Client: A phenylalanine stands out among the leucines of the target's first helix. What suits a site like that? The target is a BD-FAE-like domain-containing protein from Alphaproteobacteria.

Target sequence: MSFSLVGLLNFASPGDRRSRRLASGLNYGARPKQRLDVYGPRQASGPVPVVIYIYGGAWNEGDRRDFAFVARWLAGLGYLVVVPDYRVLPEVEYPVFLEDCAEAVRWTLQHAAGFGGDASRLALAGHSAGAYNAVMLALQPSYGVADAIDAVVGLSGPYNFYPFDVPISIRTFSGAADPLATQPVNLVSSAAPPMFLASADGDTVVGPQNTVALAHRLREHGVAVIERHFPGFTHPSTLLELGSLLSRRSSLAGEVAEFLAHTLRLAPPDSDAMIGARKEGAGR

Starting 90-residue minibinder: MKRRSFARFFSSRSSRDDKELLDYFAENPEALRLFISRVAKRLGLSSSSFRAFSSRMRSLFSRYRNGEISSKELLSDMEDVLYDFDDKDD

Consultant: That is target Phe11, which starts out against binder Phe9, Arg42 and Leu43. Every structure and outcome here is computed rather than measured.

Client: Take the binder swaps Phe9Trp + Ala31Ile. Loop residue Phe9 rests on target Phe11, while Ala31 in helix 2 grazes target Leu246.

Consultant: Computed binding goes down sharply. Ile31 meets target Leu246, but Trp9 finds no lasting contact and the binder shifts. The larger ring may not fit.

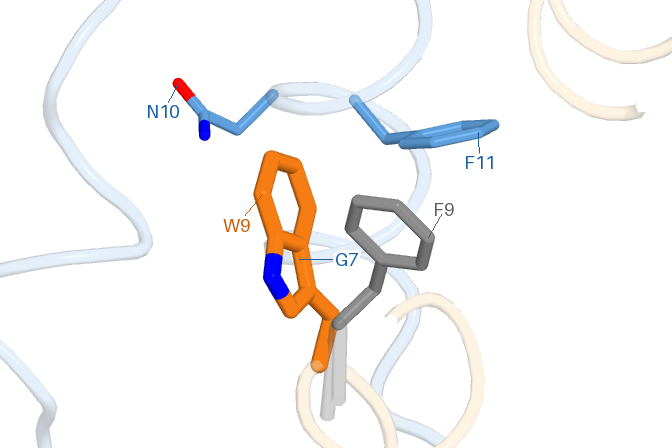
Phe9Trp near target Gly7, Asn10 and Phe11, with the old side chain gray, the new one orange and target residues blue. Dashes in these pictures mark polar contacts in a single prediction; the description keeps to bonds found in a majority of the models.

Client: What about Asp17Glu + Leu21Asp + Ala31Gly? In helix 1, Asp17 hydrogen-bonds to the backbone of target Gly57 and Ala58, and Leu21 covers target Leu5, Val6 and Leu240. Ala31 skims target Leu246.

Consultant: This design comes out far behind in the prediction, with no reliable placement. Putting a charge in that greasy patch is a plausible cause.

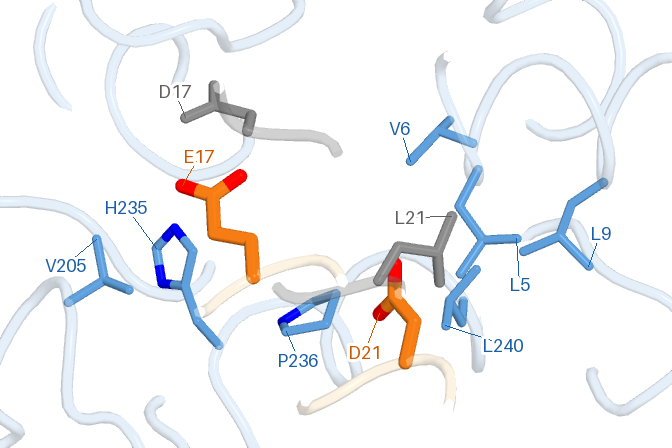
Leu21Asp + Asp17Glu with target Leu5, Val6, His235 and Leu240.

Client: And Arg4Phe + Leu21Ser + Arg42Val? Arg4 has no lasting partner, Leu21 occupies that patch, and Arg42 lies against target Phe11.

Consultant: These are expected to hurt badly, and the binder's position becomes uncertain. Serine is probably too small and polar, and valine may not reach target Phe11.

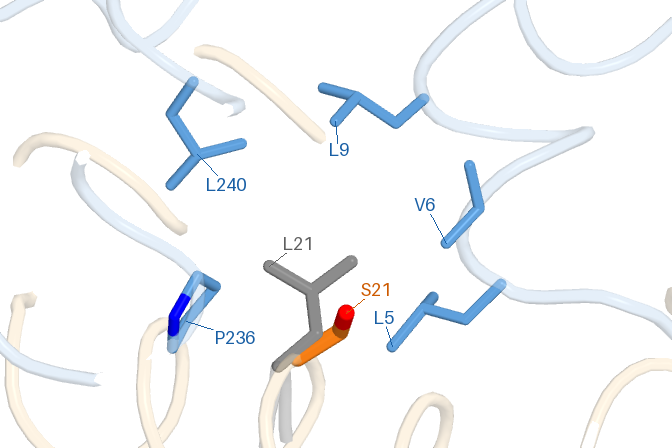
Leu21Ser overlaid on the earlier pose, with target Leu5, Val6 and Leu240.

Client: Leu21Val + Tyr24Trp + Arg42Gln changes two of those contacts again. Tyr24 sits on target Leu240 and Leu246 and hydrogen-bonds to target Arg248.

Consultant: Computed binding drops steeply, leaving no trustworthy arrangement to inspect. Hydrophobicity without reach may be insufficient at binder position 21, though the other swaps could be responsible.

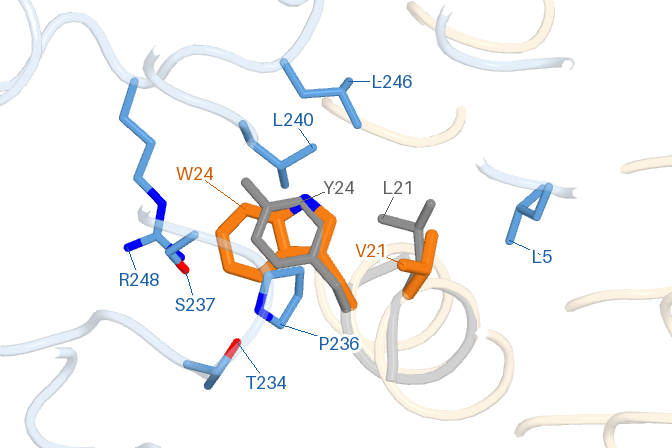
Leu21Val + Tyr24Trp overlaid on the earlier pose, with target Leu5, Leu240, Leu246 and Arg248.

Client: How does Arg16Lys + Tyr24Phe fare? Arg16 brushes the target around Glu61, and Tyr24 makes that bond to target Arg248.

Consultant: It comes out behind in the prediction. Lys16 grazes target Glu61, while Phe24 keeps the leucine contacts but loses the hydrogen bond, suggesting the hydroxyl matters.

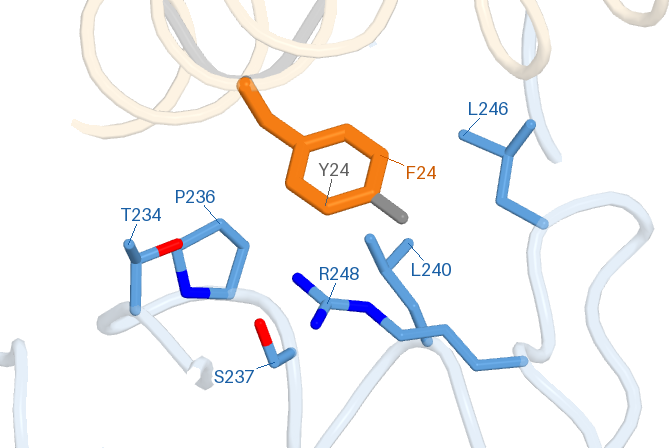
Tyr24Phe with target Leu240, Leu246 and Arg248.

Client: Consider Arg4Pro + Arg13Ala in the opening loop. Arg4 is unengaged, and Arg13 lightly touches target Ser2, Ser4, Glu61 and Gly62.

Consultant: The pair is predicted to diminish binding. The binder moves, separating its Ser11 from target Asp63 and its Tyr24 from target Leu240. An altered loop shape might explain that.

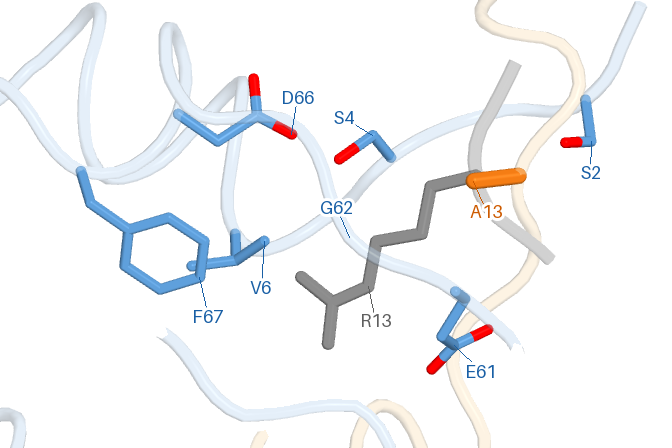
Arg13Ala with target Ser2, Ser4, Glu61 and Gly62.

Client: What of Phe10Tyr + Arg13Met + Arg38Trp? Phe10 contacts target Phe3 and Leu8, Arg13 is peripheral, and Arg38 leans on target Leu245.

Consultant: Computed binding goes far down. No dependable complex emerges, so contacts cannot show which swap is responsible.

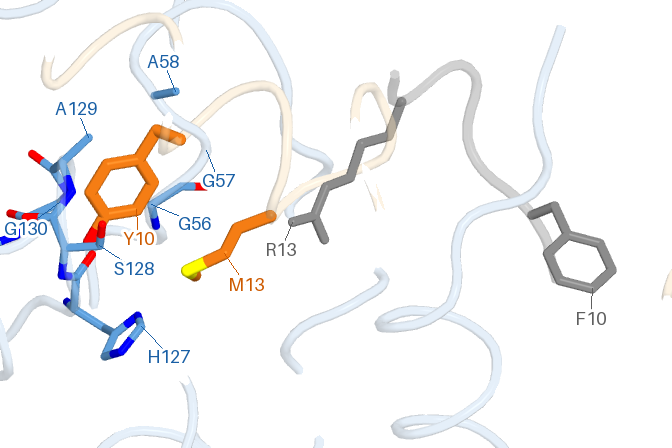
Phe10Tyr + Arg13Met overlaid on the earlier pose, with target Gly57, Ala58, His127 and Ser128.

Client: And Leu21Phe + Phe35Leu + Val39Thr? Leu21 covers target Leu5, Val6 and Leu240. In helix 2, Phe35 meets target Leu5, Leu8, Leu9 and Ala12, and Val39 meets target Leu8.

Consultant: This design comes out ahead in the prediction and becomes the parent sequence for subsequent swaps. Phe21 keeps leucine's partners and adds target Pro236 and Leu239. Leu35 touches target Leu8, Leu9 and Leu245, Thr39 adds target Phe11, and binder Tyr24 gains a hydrogen bond to target Glu241. The ring plausibly fills space that aspartate, serine and valine cannot, but the swaps share the credit.

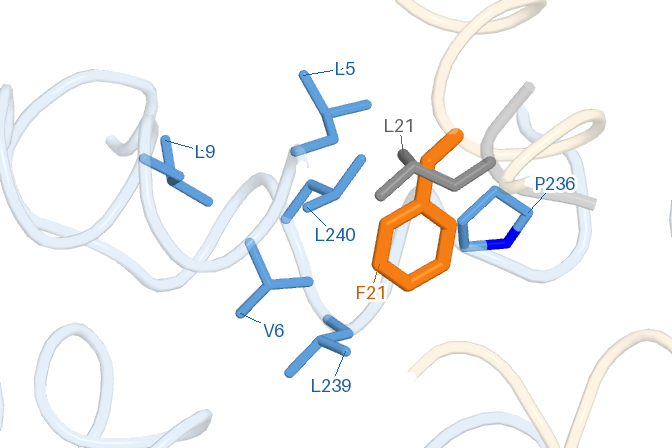
Leu21Phe with target Leu5, Val6, Pro236, Leu239 and Leu240.

Client: What does Asp17Met + Asp18Glu do? In this parent, Asp17 has no stable contact, while Asp18 touches target Leu5 and hydrogen-bonds to its backbone.

Consultant: It is predicted to boost binding, and both swaps join the parent sequence. The longer Glu18 keeps those interactions and also reaches target Ser4. Met17 only brushes target Gly56 and Glu61, but removing a negative charge near that glutamate may ease repulsion.

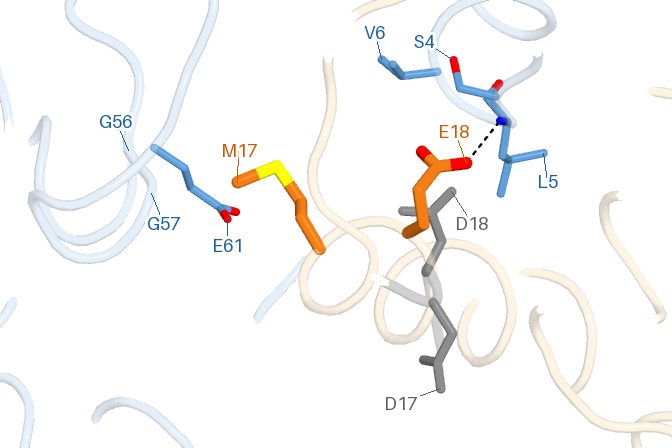
Asp17Met + Asp18Glu with target Ser4, Leu5, Gly56 and Glu61.

Client: Take Arg8Ser + Phe25Tyr + Glu79Gln. Arg8 now lies on target Phe11, Phe25 on target Leu5 and Leu246, and Glu79, in helix 4, on target Phe3.

Consultant: They are expected to hurt greatly, and the binder cannot be placed reliably. A hydroxyl between leucines could be costly, though nothing isolates it.

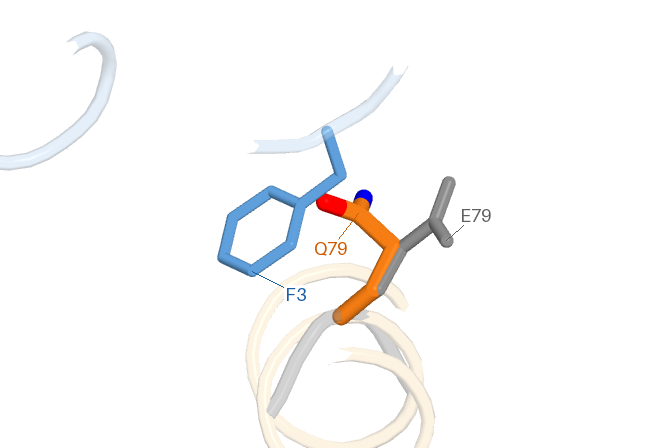
Glu79Gln overlaid on the earlier pose, with target Phe3.

Client: How about Phe9Tyr + Glu30Asp? Phe9 now contacts target Phe3, Leu8 and Phe11, with a backbone hydrogen bond to target Ser4. Glu30 skims target Arg249.

Consultant: Computed binding holds about level, so the parent stays. Tyr9 lies against target Gly7, Asn10 and Phe11, perhaps trading one set of contacts for a comparable one. Asp30 remains marginal.

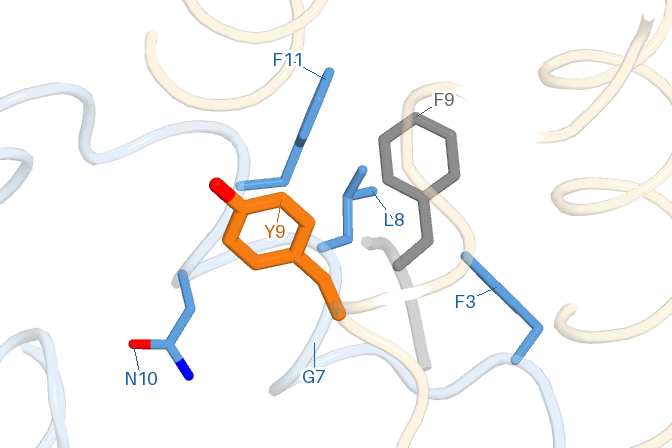
Phe9Tyr with target Phe3, Gly7, Leu8, Asn10 and Phe11.

Client: And Phe9Leu + Arg42Lys + Leu75Phe? Phe9 has those same partners, Arg42 touches target Phe11 and bonds to its backbone, and Leu75 meets target Phe3.

Consultant: The prediction puts this far behind. Lys42 preserves arginine's interactions and Phe75 adds target Leu5, but the binder shifts and Leu9 leaves its site. Given the tryptophan and tyrosine designs, a single aromatic ring may fit best there.

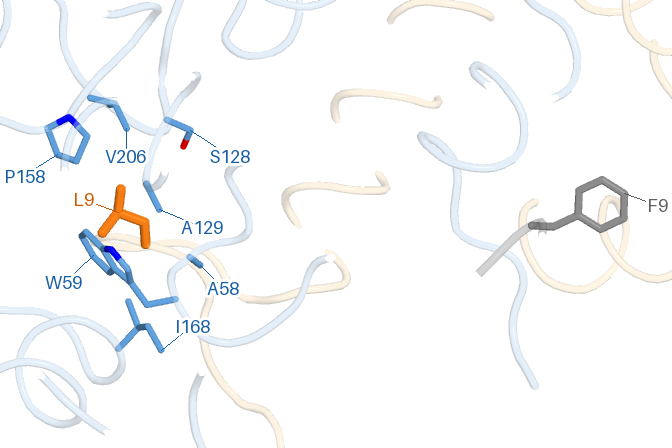
Phe9Leu, with the old binder overlaid on the new pose, near target Trp59, Ser128 and Val206.

Client: What about Arg8Lys + Arg13Lys + Leu34Met? Arg8 rests on target Phe11, Arg13 grazes target Asp66, and Leu34 covers target Leu245 and Leu246.

Consultant: Predicted binding is essentially unchanged, and the swaps are not kept. Lys8 and Met34 retain the old partners, with Met34 adding target Arg249, and Lys13 reaches target Ser4 and Val6. Similar chemistry probably does a similar job.

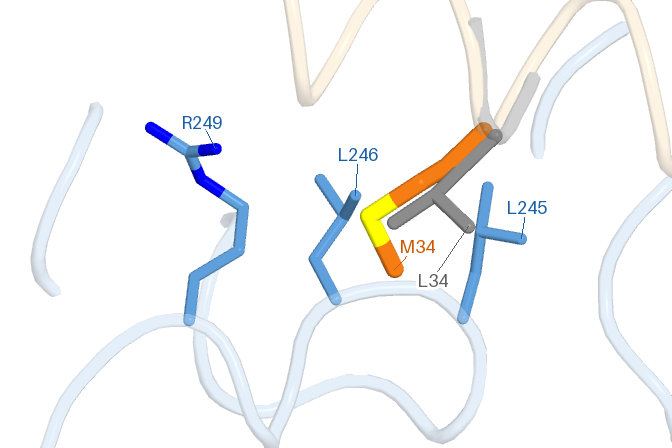
Leu34Met with target Leu245, Leu246 and Arg249.

Client: Consider Phe9Tyr + Arg38Gly. Phe9 sits among target Phe3, Leu8 and Phe11, while Arg38 spans target Ala12, Pro14 and Leu245.

Consultant: Computed binding goes down. Tyr9 sits as it did earlier, while Gly38 scarcely reaches target Ala12. Since Phe9Tyr appeared in a neutral design, the likelier cause is glycine, which removes packing and can loosen a helix.

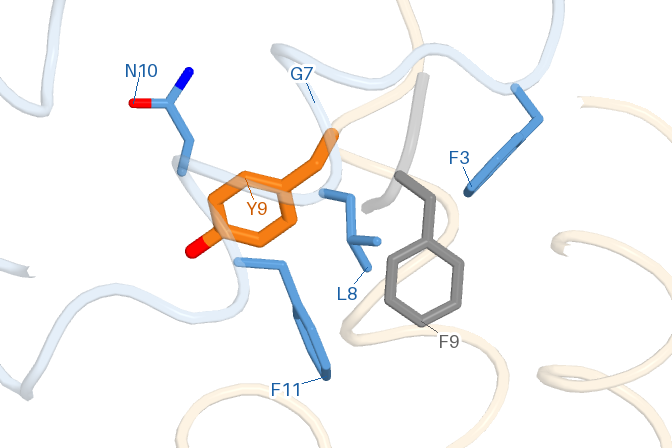
Phe9Tyr beside target Gly7, Asn10 and Phe11.

Client: How does Ala31Asn + Leu75Met + Glu79Ala do? Ala31 now touches target Arg249, and the other two flank target Phe3.

Consultant: It is expected to hurt. Met75 and Ala79 still touch target Phe3, but Asn31 moves to target Leu246, and binder Tyr24 loses its packing with target Glu241 and its hydrogen bond to target Arg249. That disturbance may be the cost.

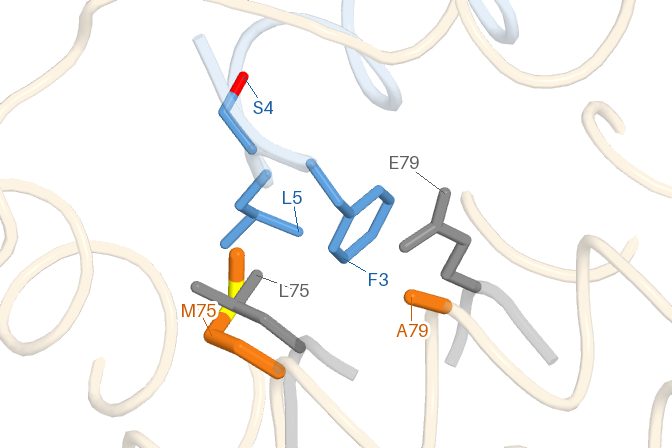
Leu75Met + Glu79Ala with target Phe3, Ser4 and Leu5.

Client: And Arg13Lys + Leu35Asn + Glu79Asp? Arg13 brushes target Asp66, Leu35 lies between target Leu8 and Leu245, and Glu79 meets target Phe3.

Consultant: These are predicted to diminish binding severely, with no convincing placement. Arg13Lys was tolerated earlier, so suspicion falls on polar asparagine between leucines, or on the shorter Asp79.

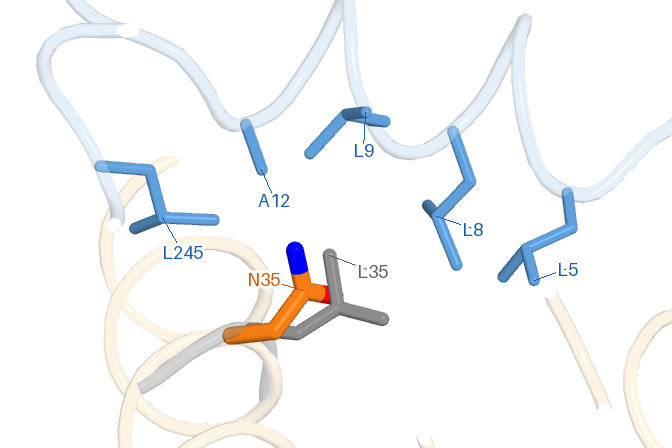
Leu35Asn overlaid on the earlier pose, with target Leu8, Leu9 and Leu245.

Client: What of Leu22Ala + Glu30Asp? Leu22 rests on target Leu5, and Glu30 just reaches target Arg249.

Consultant: The prediction is roughly a tie, so the parent stays. Ala22 nearly loses target Leu5, while Asp30 forms a salt bridge with target Arg249. The effects may cancel, or both may be small.

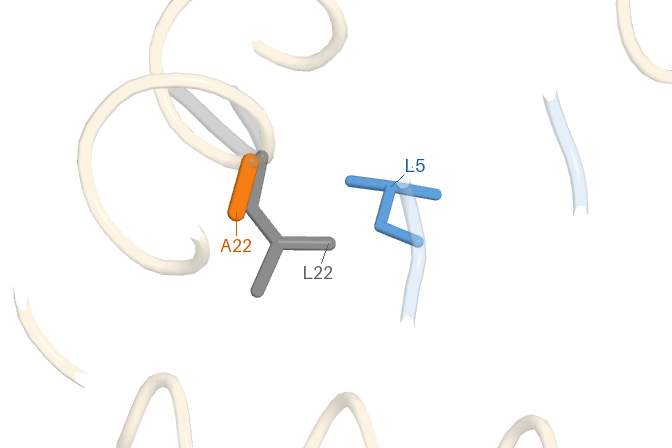
Leu22Ala with target Leu5.

Client: Which design is best overall?

Consultant: The one carrying Asp17Met + Asp18Glu + Leu21Phe + Phe35Leu + Val39Thr. It comes out far ahead of the start in the prediction, with a confidently modelled interface.

Final sequence: MKRRSFARFFSSRSSRMEKEFLDYFAENPEALRLLISRTAKRLGLSSSSFRAFSSRMRSLFSRYRNGEISSKELLSDMEDVLYDFDDKDD

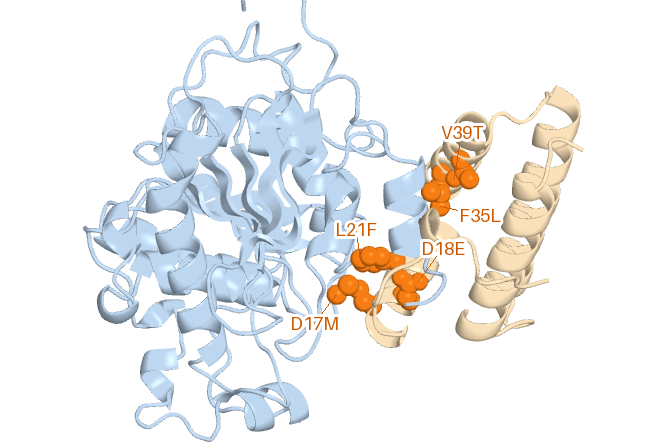
The whole final complex, with the target pale blue, the binder pale orange and side chains that differ from the start as orange spheres.

Client: So what does this target want from a binder?

Consultant: The predictions favor hydrophobic cover for target Phe3, Leu5, Leu8 and Phe11 and the neighboring Leu240, Leu245 and Leu246. On the binder, that means phenylalanine at 10, 21 and 25, phenylalanine or tyrosine at 9, leucine or methionine at 34, and leucine at 35, with Leu75 and Leu82 against target Phe3. Around that core, they favor binder Glu18 bonding to the target backbone, Tyr24 with its hydroxyl, an uncharged residue at 17, and long side chains at 38 and 42.

They disfavor small or polar residues at binder position 21, asparagine at 35, glycine at 38, and tryptophan or leucine at 9. Because the swaps come in groups, each of these preferences remains an inference.